Residue swaps in a nanobody against a bacterial DUF4242 domain-containing protein

The target is a DUF4242 domain-containing protein from Bacteria, and the binder is a nanobody; residues are numbered sequentially along each chain.

Target sequence: MHRYMVVRTFPAGALAGLDAAGKKAVNKCNSTHNVKWVYSYANADKTKTFCIYEGPNEQAIRDAAASNKIPVDDIIEIPVVLKPK

Starting nanobody, the first template: QVQLVESGGGLVQAGGSLRLSCAASGRTDSLASMGWFRQAQGKEREFVATIHLILGIRYYTNSVKGRFTISRDDATNTVYLQMNSLKPEDTAIYYCAASRNTKLSPEMYEKDVAYWGQGTQVTVSS

Backbone model:
């Protein structure tokens, strides 16, 4: 399992309707690809997201996104953690 | 191939309600969103509502916000349009539409529609 960051762009307000049911559906789709959504960061209006996943390879991350029917701007493997302490 | 079949249209008094249904069959796993368009006599077809089939995120054209609700039955490939507080200007043929486009937008564009239903007439009398 490797760590990936996925960059996505959305129209303003697009993610406002994302609720627990939608997140559960995302997690279900991801699990069929052996992909785990860890967490995401977003800018203030949620038009740009930086989503952290664990998965076996980059193609699995792409396949999971396709199954969730959501865009991918970039996928970056991020195996290194830099801590302040 | 995907087939879309609408139902639930008809004649209703102004202020009344109708619920439209759209059943999708065939290879529906390629679909990203479903929604509704409408076409009044002598006018261009216009976007009404859309729902993202995984995330559940919904968009509406401004003239129907607060009156219409799009929803989906998770157990089936059926999308509904609940139309409340109907007005004579809502009179139109309503078309179910489906798109494979994964880029979210505040509406579904006709150029991105992969499949259309046959349409169902809604007539709102005063």
């Amino acid at each position: 399992m490797h760590r990936y960051m996925v960059v996505r762009t959305f129209p303003a307000g697009a993610l406002a309707g994302l609720d627990a049911a939608g997140k559960k559906a995302v997690n279900k789709c991801n699990s069929t690809h052996n992909v785990k959504w860890v967490y995401s960061y977003a800018n203030a209006d949620k038009t740009k997201t930086f989503c952290i996943y664990e998965g076996p390879n980059e193609q699995a991350i792409r396949d999971a996104a396709a199954s969730n029917k959501i865009p991918v701007d970039d996928i970056i493997e991020i195996p290194v953690v830099l801590k302040p302490k | 191939q995907v087939q879309l079949v609408e139902s639930g249209g008809g004649l209703v008094q102004a202020g009344g309600s109708l619920r439209l249904s759209c059943a999708a069959s065939g290879r529906t796993d390629s679909l990203a969103s479903m929604g509704w368009f409408r076409q009044a006599q002598g006018k261009e077809r216009e976007f009404v509502a859309t729902i993202h089939l995984i995330l559940g995120i919904r968009y509406y054209t401004n003239s129907v916000k607060g009156r219409f609700t799009i929803s989906r039955d998770d157990a089936t490939n059926t999308v509904y349009l609940q139309m409340n507080s109907l007005k004579p200007e809502d009179t139109a043929i309503y078309y179910c539409a489906a798109s494979r486009n994964t880029k979210l937008s505040p509406e579904m564009y006709e150029k991105d529609v992969a499949y259309w239903g046959q349409g169902t007439q809604v007539t709102v009398s005063s």

The structures and the binding outcomes described here are all computed, not measured, so experiments could tell a different story.

The first variant carries two swaps, S30D in CDR1 and T102D in CDR3, and scores far below the template, the best design so far. In the template, S30 only grazes the target's K69, while T102 sits against the target's K69 and I70. With both aspartates in place, the model finds no placement it can trust. Opposite charges might have been expected to help beside K69, so the contacts don't explain the loss, and the pair leaves open which swap is responsible.

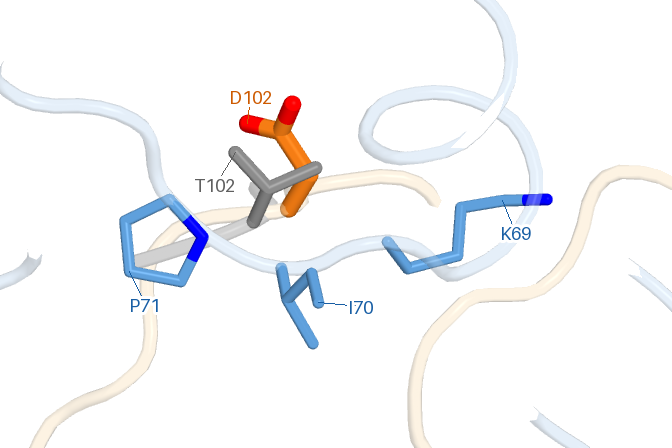
The T102D swap in the binder near K69, I70 and P71 of the target, with the old side chain in gray, the new one in orange and the target's residues in blue. Only one of the repeated predictions is pictured each time, with dashes for its possible hydrogen bonds; the text follows the consensus of the predictions, so the two can differ.

The next variant pairs S30T in CDR1 with Y59V in CDR2. It is predicted to bind more tightly, and it becomes the new template. T30 makes the same marginal contact with the target's K69 that S30 made. Y59 lies against the target's A14, and V59 loses that contact. The improvement therefore comes despite a lost contact, which suggests that the large aromatic ring is not needed there. The two swaps were made together, so neither can be credited alone.

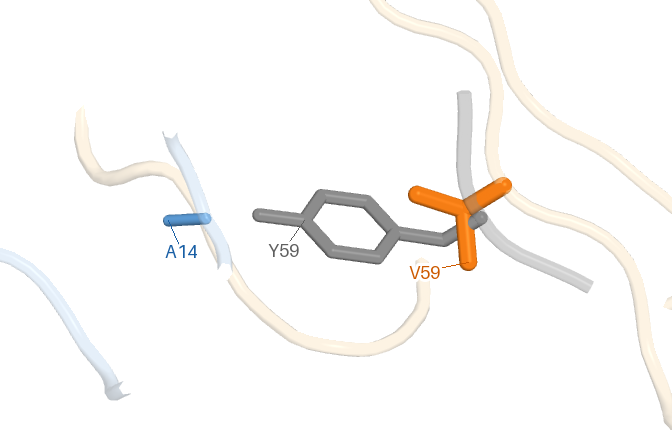
The Y59V swap in the binder, shown with A14 of the target.

On this template, R58T replaces a charged CDR2 side chain with a small polar one, and predicted binding is reduced. Neither R58 nor T58 keeps a steady contact with the target, so the interface gives no reason for the drop. The template keeps R58.

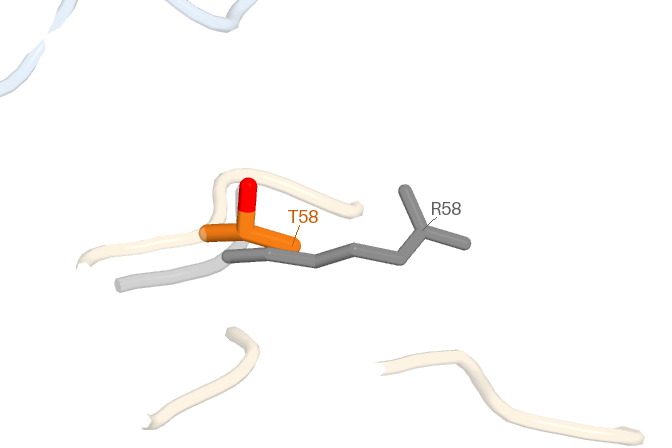
The R58T swap in CDR2 of the binder, where no target residue is close enough to be drawn.

L31F puts an aromatic ring in CDR1, and predicted binding is essentially unchanged. L31 and F31 both make only slight contact with the target's K69. Elsewhere, the binder's I54 gains a contact with the target's A25, yet this brings no visible benefit. A plausible reading is that position 31 is too marginal for the added bulk to matter. The template stays as it was.

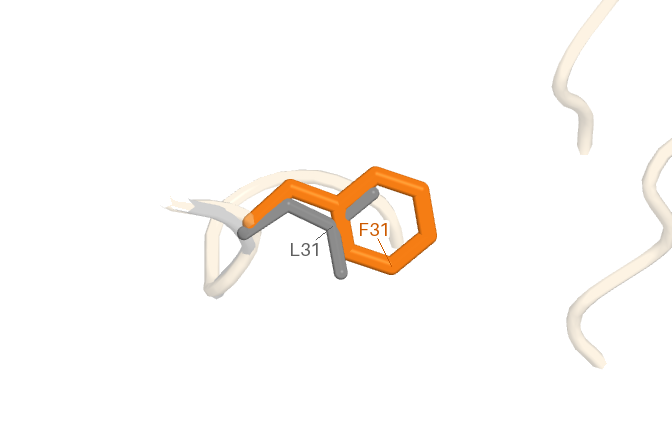
The L31F swap in CDR1 of the binder, where no target residue is close enough to be drawn.

Another double variant combines A32S in CDR1 with R100E in CDR3, and it is computed to be unfavorable. S32 still rests against the target's K69, as A32 does, and position 100 has no steady target contact before or after. One swap adds a hydroxyl and the other reverses a charge. Either could be the cause, but the contacts don't say which, and neither swap is kept.

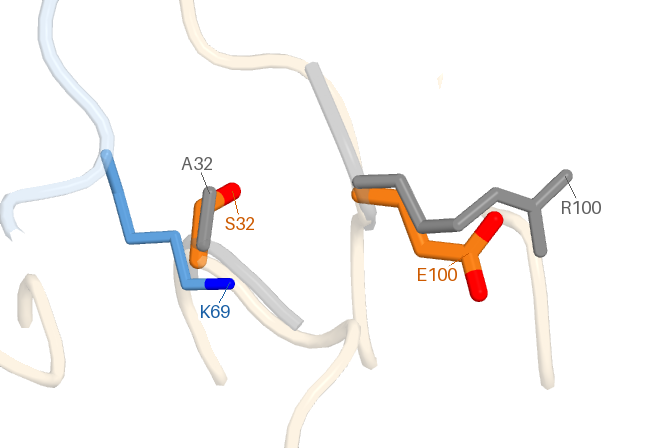
The A32S and R100E swaps in the binder, shown with K69 of the target.

T102P, in CDR3, scores below the template. P102 touches the same two target residues as T102, K69 and I70, so lost contact is not the explanation. Proline is more rigid than threonine, and the loop may pay for that stiffness. T102 remains.

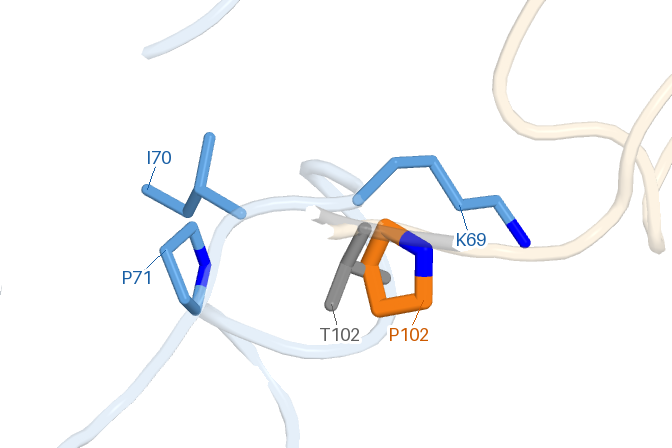
The T102P swap in the binder, near K69, I70 and P71 of the target.

S105Q, also in CDR3, lengthens a polar side chain, and predicted binding is improved. This variant becomes the template, now carrying T30, V59 and Q105. The direct change is small, since S105 and Q105 both only brush the target's P11. The binder's I54 also gains contact with the target's A25. That contact may contribute, but it appeared with L31F too, without any gain, so the improvement is only partly explained.

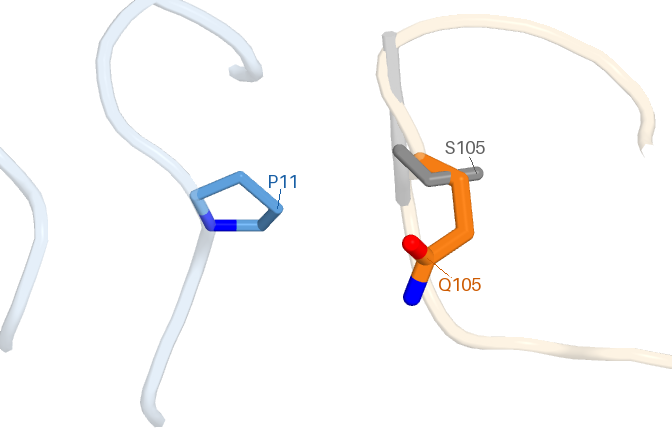
The S105Q swap in the binder, beside P11 of the target.

T102P is now tried again, this time alongside Q105, and it is predicted to bind far more weakly than the new template. Here P102 keeps its contact with the target's K69 but loses I70, and the binder's I54 lets go of A25. Proline's rigidity again offers a reasonable explanation, this time with lost contacts to go with it. The template keeps T102.

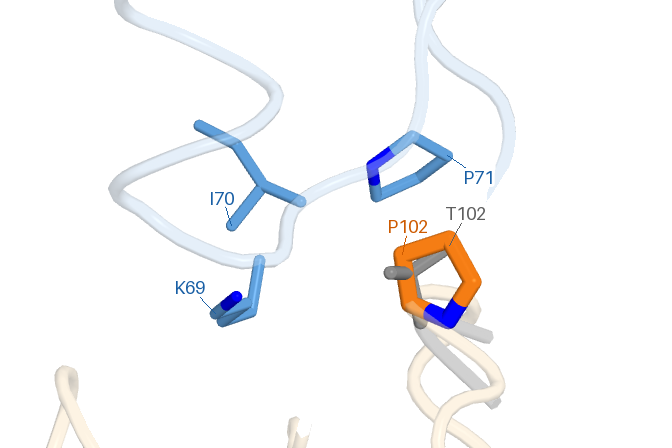
The T102P swap in the binder carrying Q105, near K69, I70 and P71 of the target.

The next variant brings in two larger aromatics, L31W in CDR1 and L104F in CDR3, and its predicted binding is reduced. W31 still makes only a light contact with the target's K69. L104 packs against the target's F10 and A14, while F104 reaches those two and also P11, I70 and P71. More contact, then, does not bring a better score. The extra bulk may fit poorly, but the two swaps can't be told apart, and the template is unchanged.

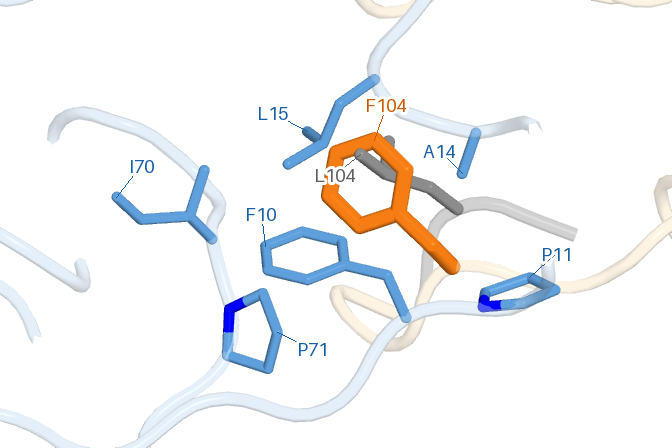
The L104F swap in the binder, surrounded by F10, P11, A14, L15, I70 and P71 of the target.

I57L exchanges one greasy CDR2 side chain for another of the same size, and the variant scores far below the template. I57 packs against the target's G17 and L18. With L57, the modelled complex becomes too uncertain for contacts to be read. Since the two side chains differ only in where they branch, shape seems to matter here as well as greasiness. I57 stays.

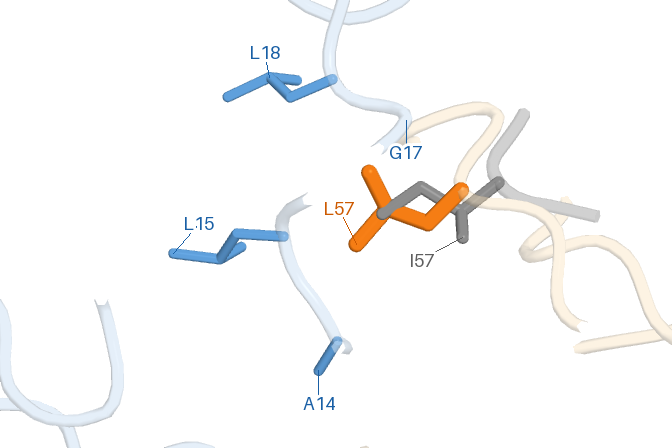
The I57L swap in the binder, near A14, L15, G17 and L18 of the target.

D29S in CDR1 and L104K in CDR3 are made together, and predicted binding is greatly reduced. The backbone of D29 hydrogen-bonds to the target's K69, and L104 packs on the target's F10 and A14. Neither contact can be traced in the variant, which has no reliable pose. A charged lysine is a poor match for the greasy surroundings of L104, although D29S may share the blame. Both original residues are retained.

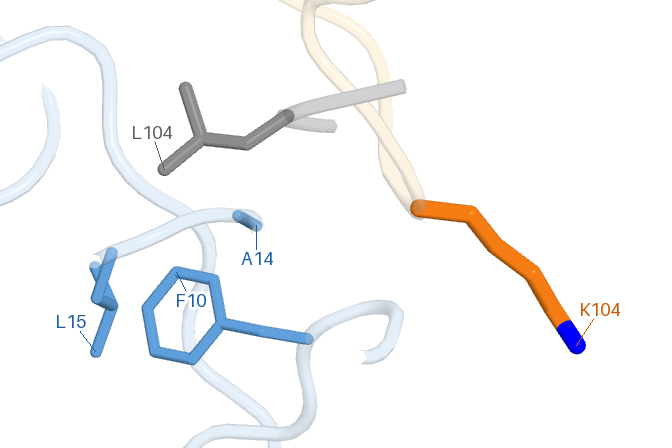
The L104K swap in the binder, laid onto the earlier design's pose beside F10, A14 and L15 of the target.

L55A trims a CDR2 side chain down to a methyl group, and the variant is computed to be strongly unfavorable. L55 packs against the target's L18 and I70, both greasy. With A55, the model no longer places the binder with confidence. This is a single swap, so the loss belongs to it, and the likely reason is that alanine is too small to fill the space leucine occupies. The template keeps L55.

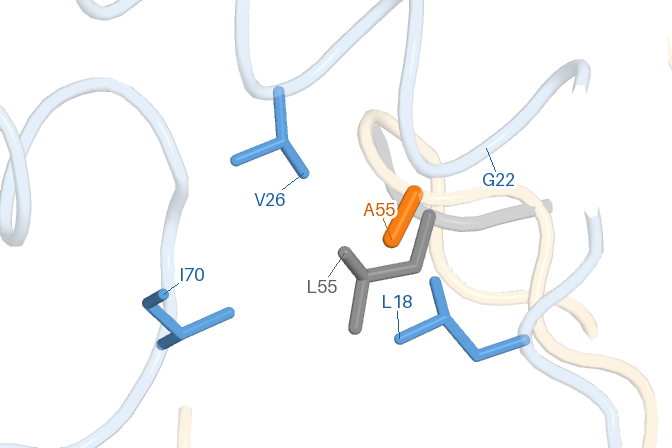
The L55A swap in the binder, near L18, G22, V26 and I70 of the target.

L104E tests a negative charge in CDR3, with no other swap alongside, and it is predicted to bind far more weakly. The contacts L104 makes with the target's F10 and A14 have no dependable counterpart in the variant. Glutamate's charge is probably costly to bury against such nonpolar neighbors. L104 is kept.

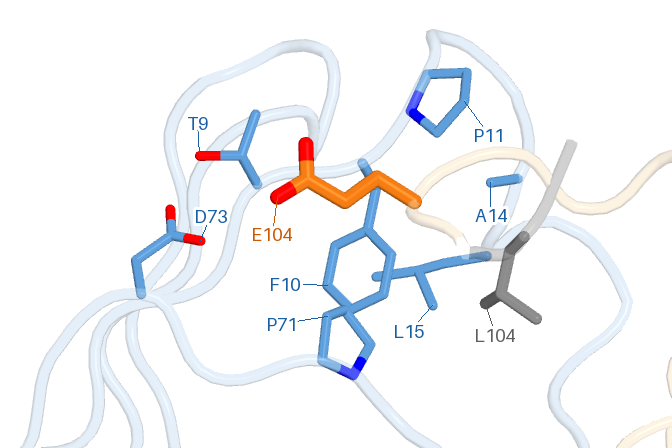
The L104E swap in the binder, laid onto the earlier design's pose near T9, F10, P11, A14, L15, P71 and D73 of the target.

I57F returns to position 57 in CDR2 with a bulkier aromatic side chain, and the score falls far below the template's. The packing of I57 on the target's G17 and L18 gives way to a model without a convincing pose. Phenylalanine is greasy too, so its larger size and flat ring are the likelier problem. I57 remains in the template.

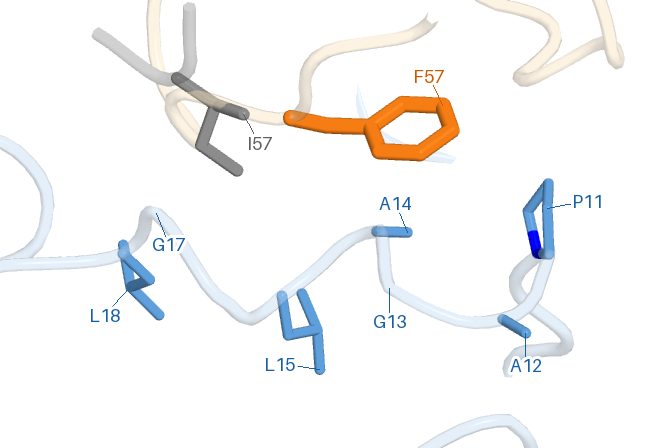
The I57F swap in the binder, near P11, A12, G13, A14, L15, G17 and L18 of the target.

L55R in CDR2 and L104K in CDR3 place two positive charges at once, and predicted binding drops sharply. L55 covers the target's L18 and I70, while L104 covers F10 and A14. No firm pose survives the double swap. Charge in place of greasy packing is a sensible explanation, though the shares of the two swaps can't be separated. Neither is carried forward.

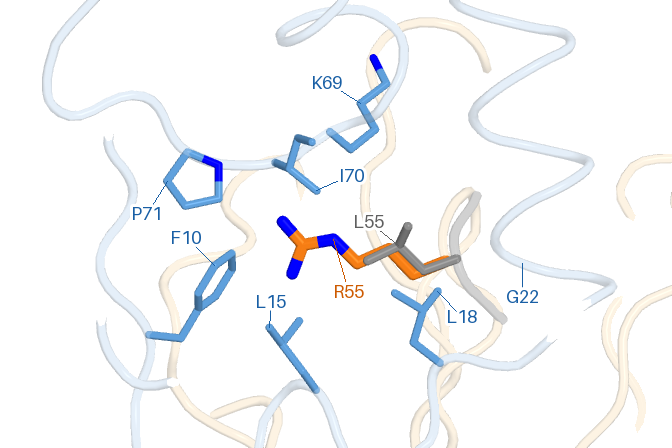
The L55R swap in the binder, laid onto the earlier design's pose near F10, L15, L18, G22, K69, I70 and P71 of the target.

L104Y gives CDR3 an aromatic ring with a hydroxyl, and this variant too is predicted to bind much more weakly than the template. L104's contacts with the target's F10 and A14 can't be confirmed for Y104, because the modelled pose is unreliable. Tyrosine is larger and more polar than leucine, and either trait could be at fault. The template keeps L104.

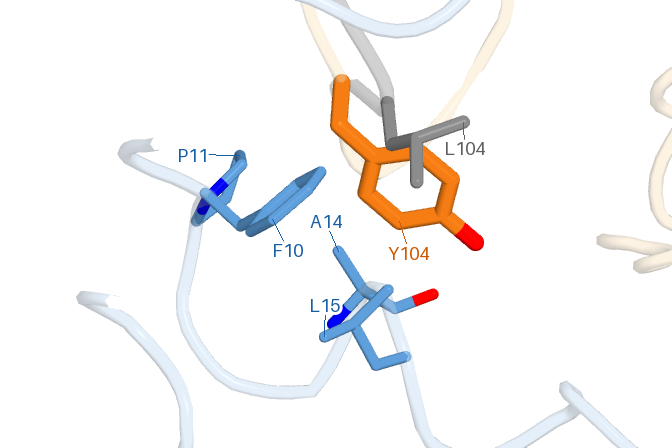
The L104Y swap in the binder, laid onto the earlier design's pose beside F10, P11, A14 and L15 of the target.

The best design overall is the template that carries S30T, Y59V and S105Q. It scores above the starting nanobody, and its interface is modelled with confidence.

Final nanobody: QVQLVESGGGLVQAGGSLRLSCAASGRTDTLASMGWFRQAQGKEREFVATIHLILGIRVYTNSVKGRFTISRDDATNTVYLQMNSLKPEDTAIYYCAASRNTKLQPEMYEKDVAYWGQGTQVTVSS

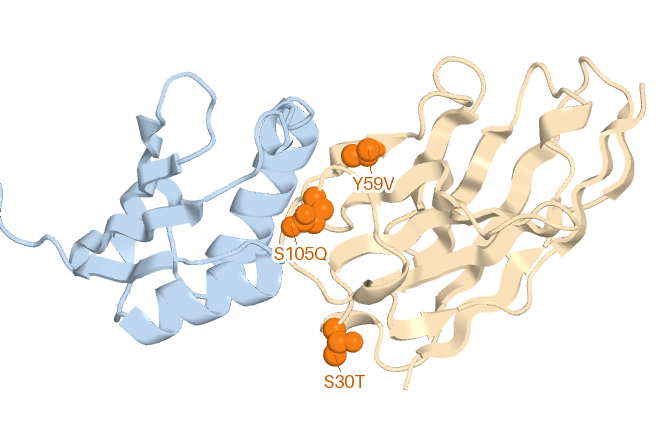
The whole final complex, with the target in pale blue, the binder in pale orange and the side chains that differ from the start as orange spheres.

What the predictions favor for this target is a greasy core with closely fitted side chains. Binder positions 55, 57 and 104 carry most of that lesson. Position 55 wants leucine against the target's L18 and I70: alanine alone is strongly unfavorable, and arginine fares badly in a pair. Position 57 wants isoleucine against G17 and L18, since even leucine and phenylalanine cost a great deal. Position 104 wants leucine against F10 and A14. Glutamate and tyrosine each fail there alone, while lysine and phenylalanine do poorly only in combinations, so the evidence on those two is less direct.

Around the target's K69, the predictions favor keeping T102, with its small, polar side chain. Proline there is unfavorable in both templates, and aspartate is unfavorable in a pair. D29, through its backbone, and H52, through its side chain, hydrogen-bond to K69 in the final model. H52 was never varied, and D29 was varied only in a pair, so their importance is inferred from the contacts.

The edge of the interface is more forgiving. Threonine at 30 and valine at 59 are favorable together, glutamine at 105 is favorable alone, and phenylalanine at 31 changes nothing. Lack of contact is no license to swap freely, however, as R58T shows. The things to avoid are charge in the greasy core, lost or misshapen bulk at 55 and 57, proline at 102, and the assumption that more contacts mean tighter predicted binding.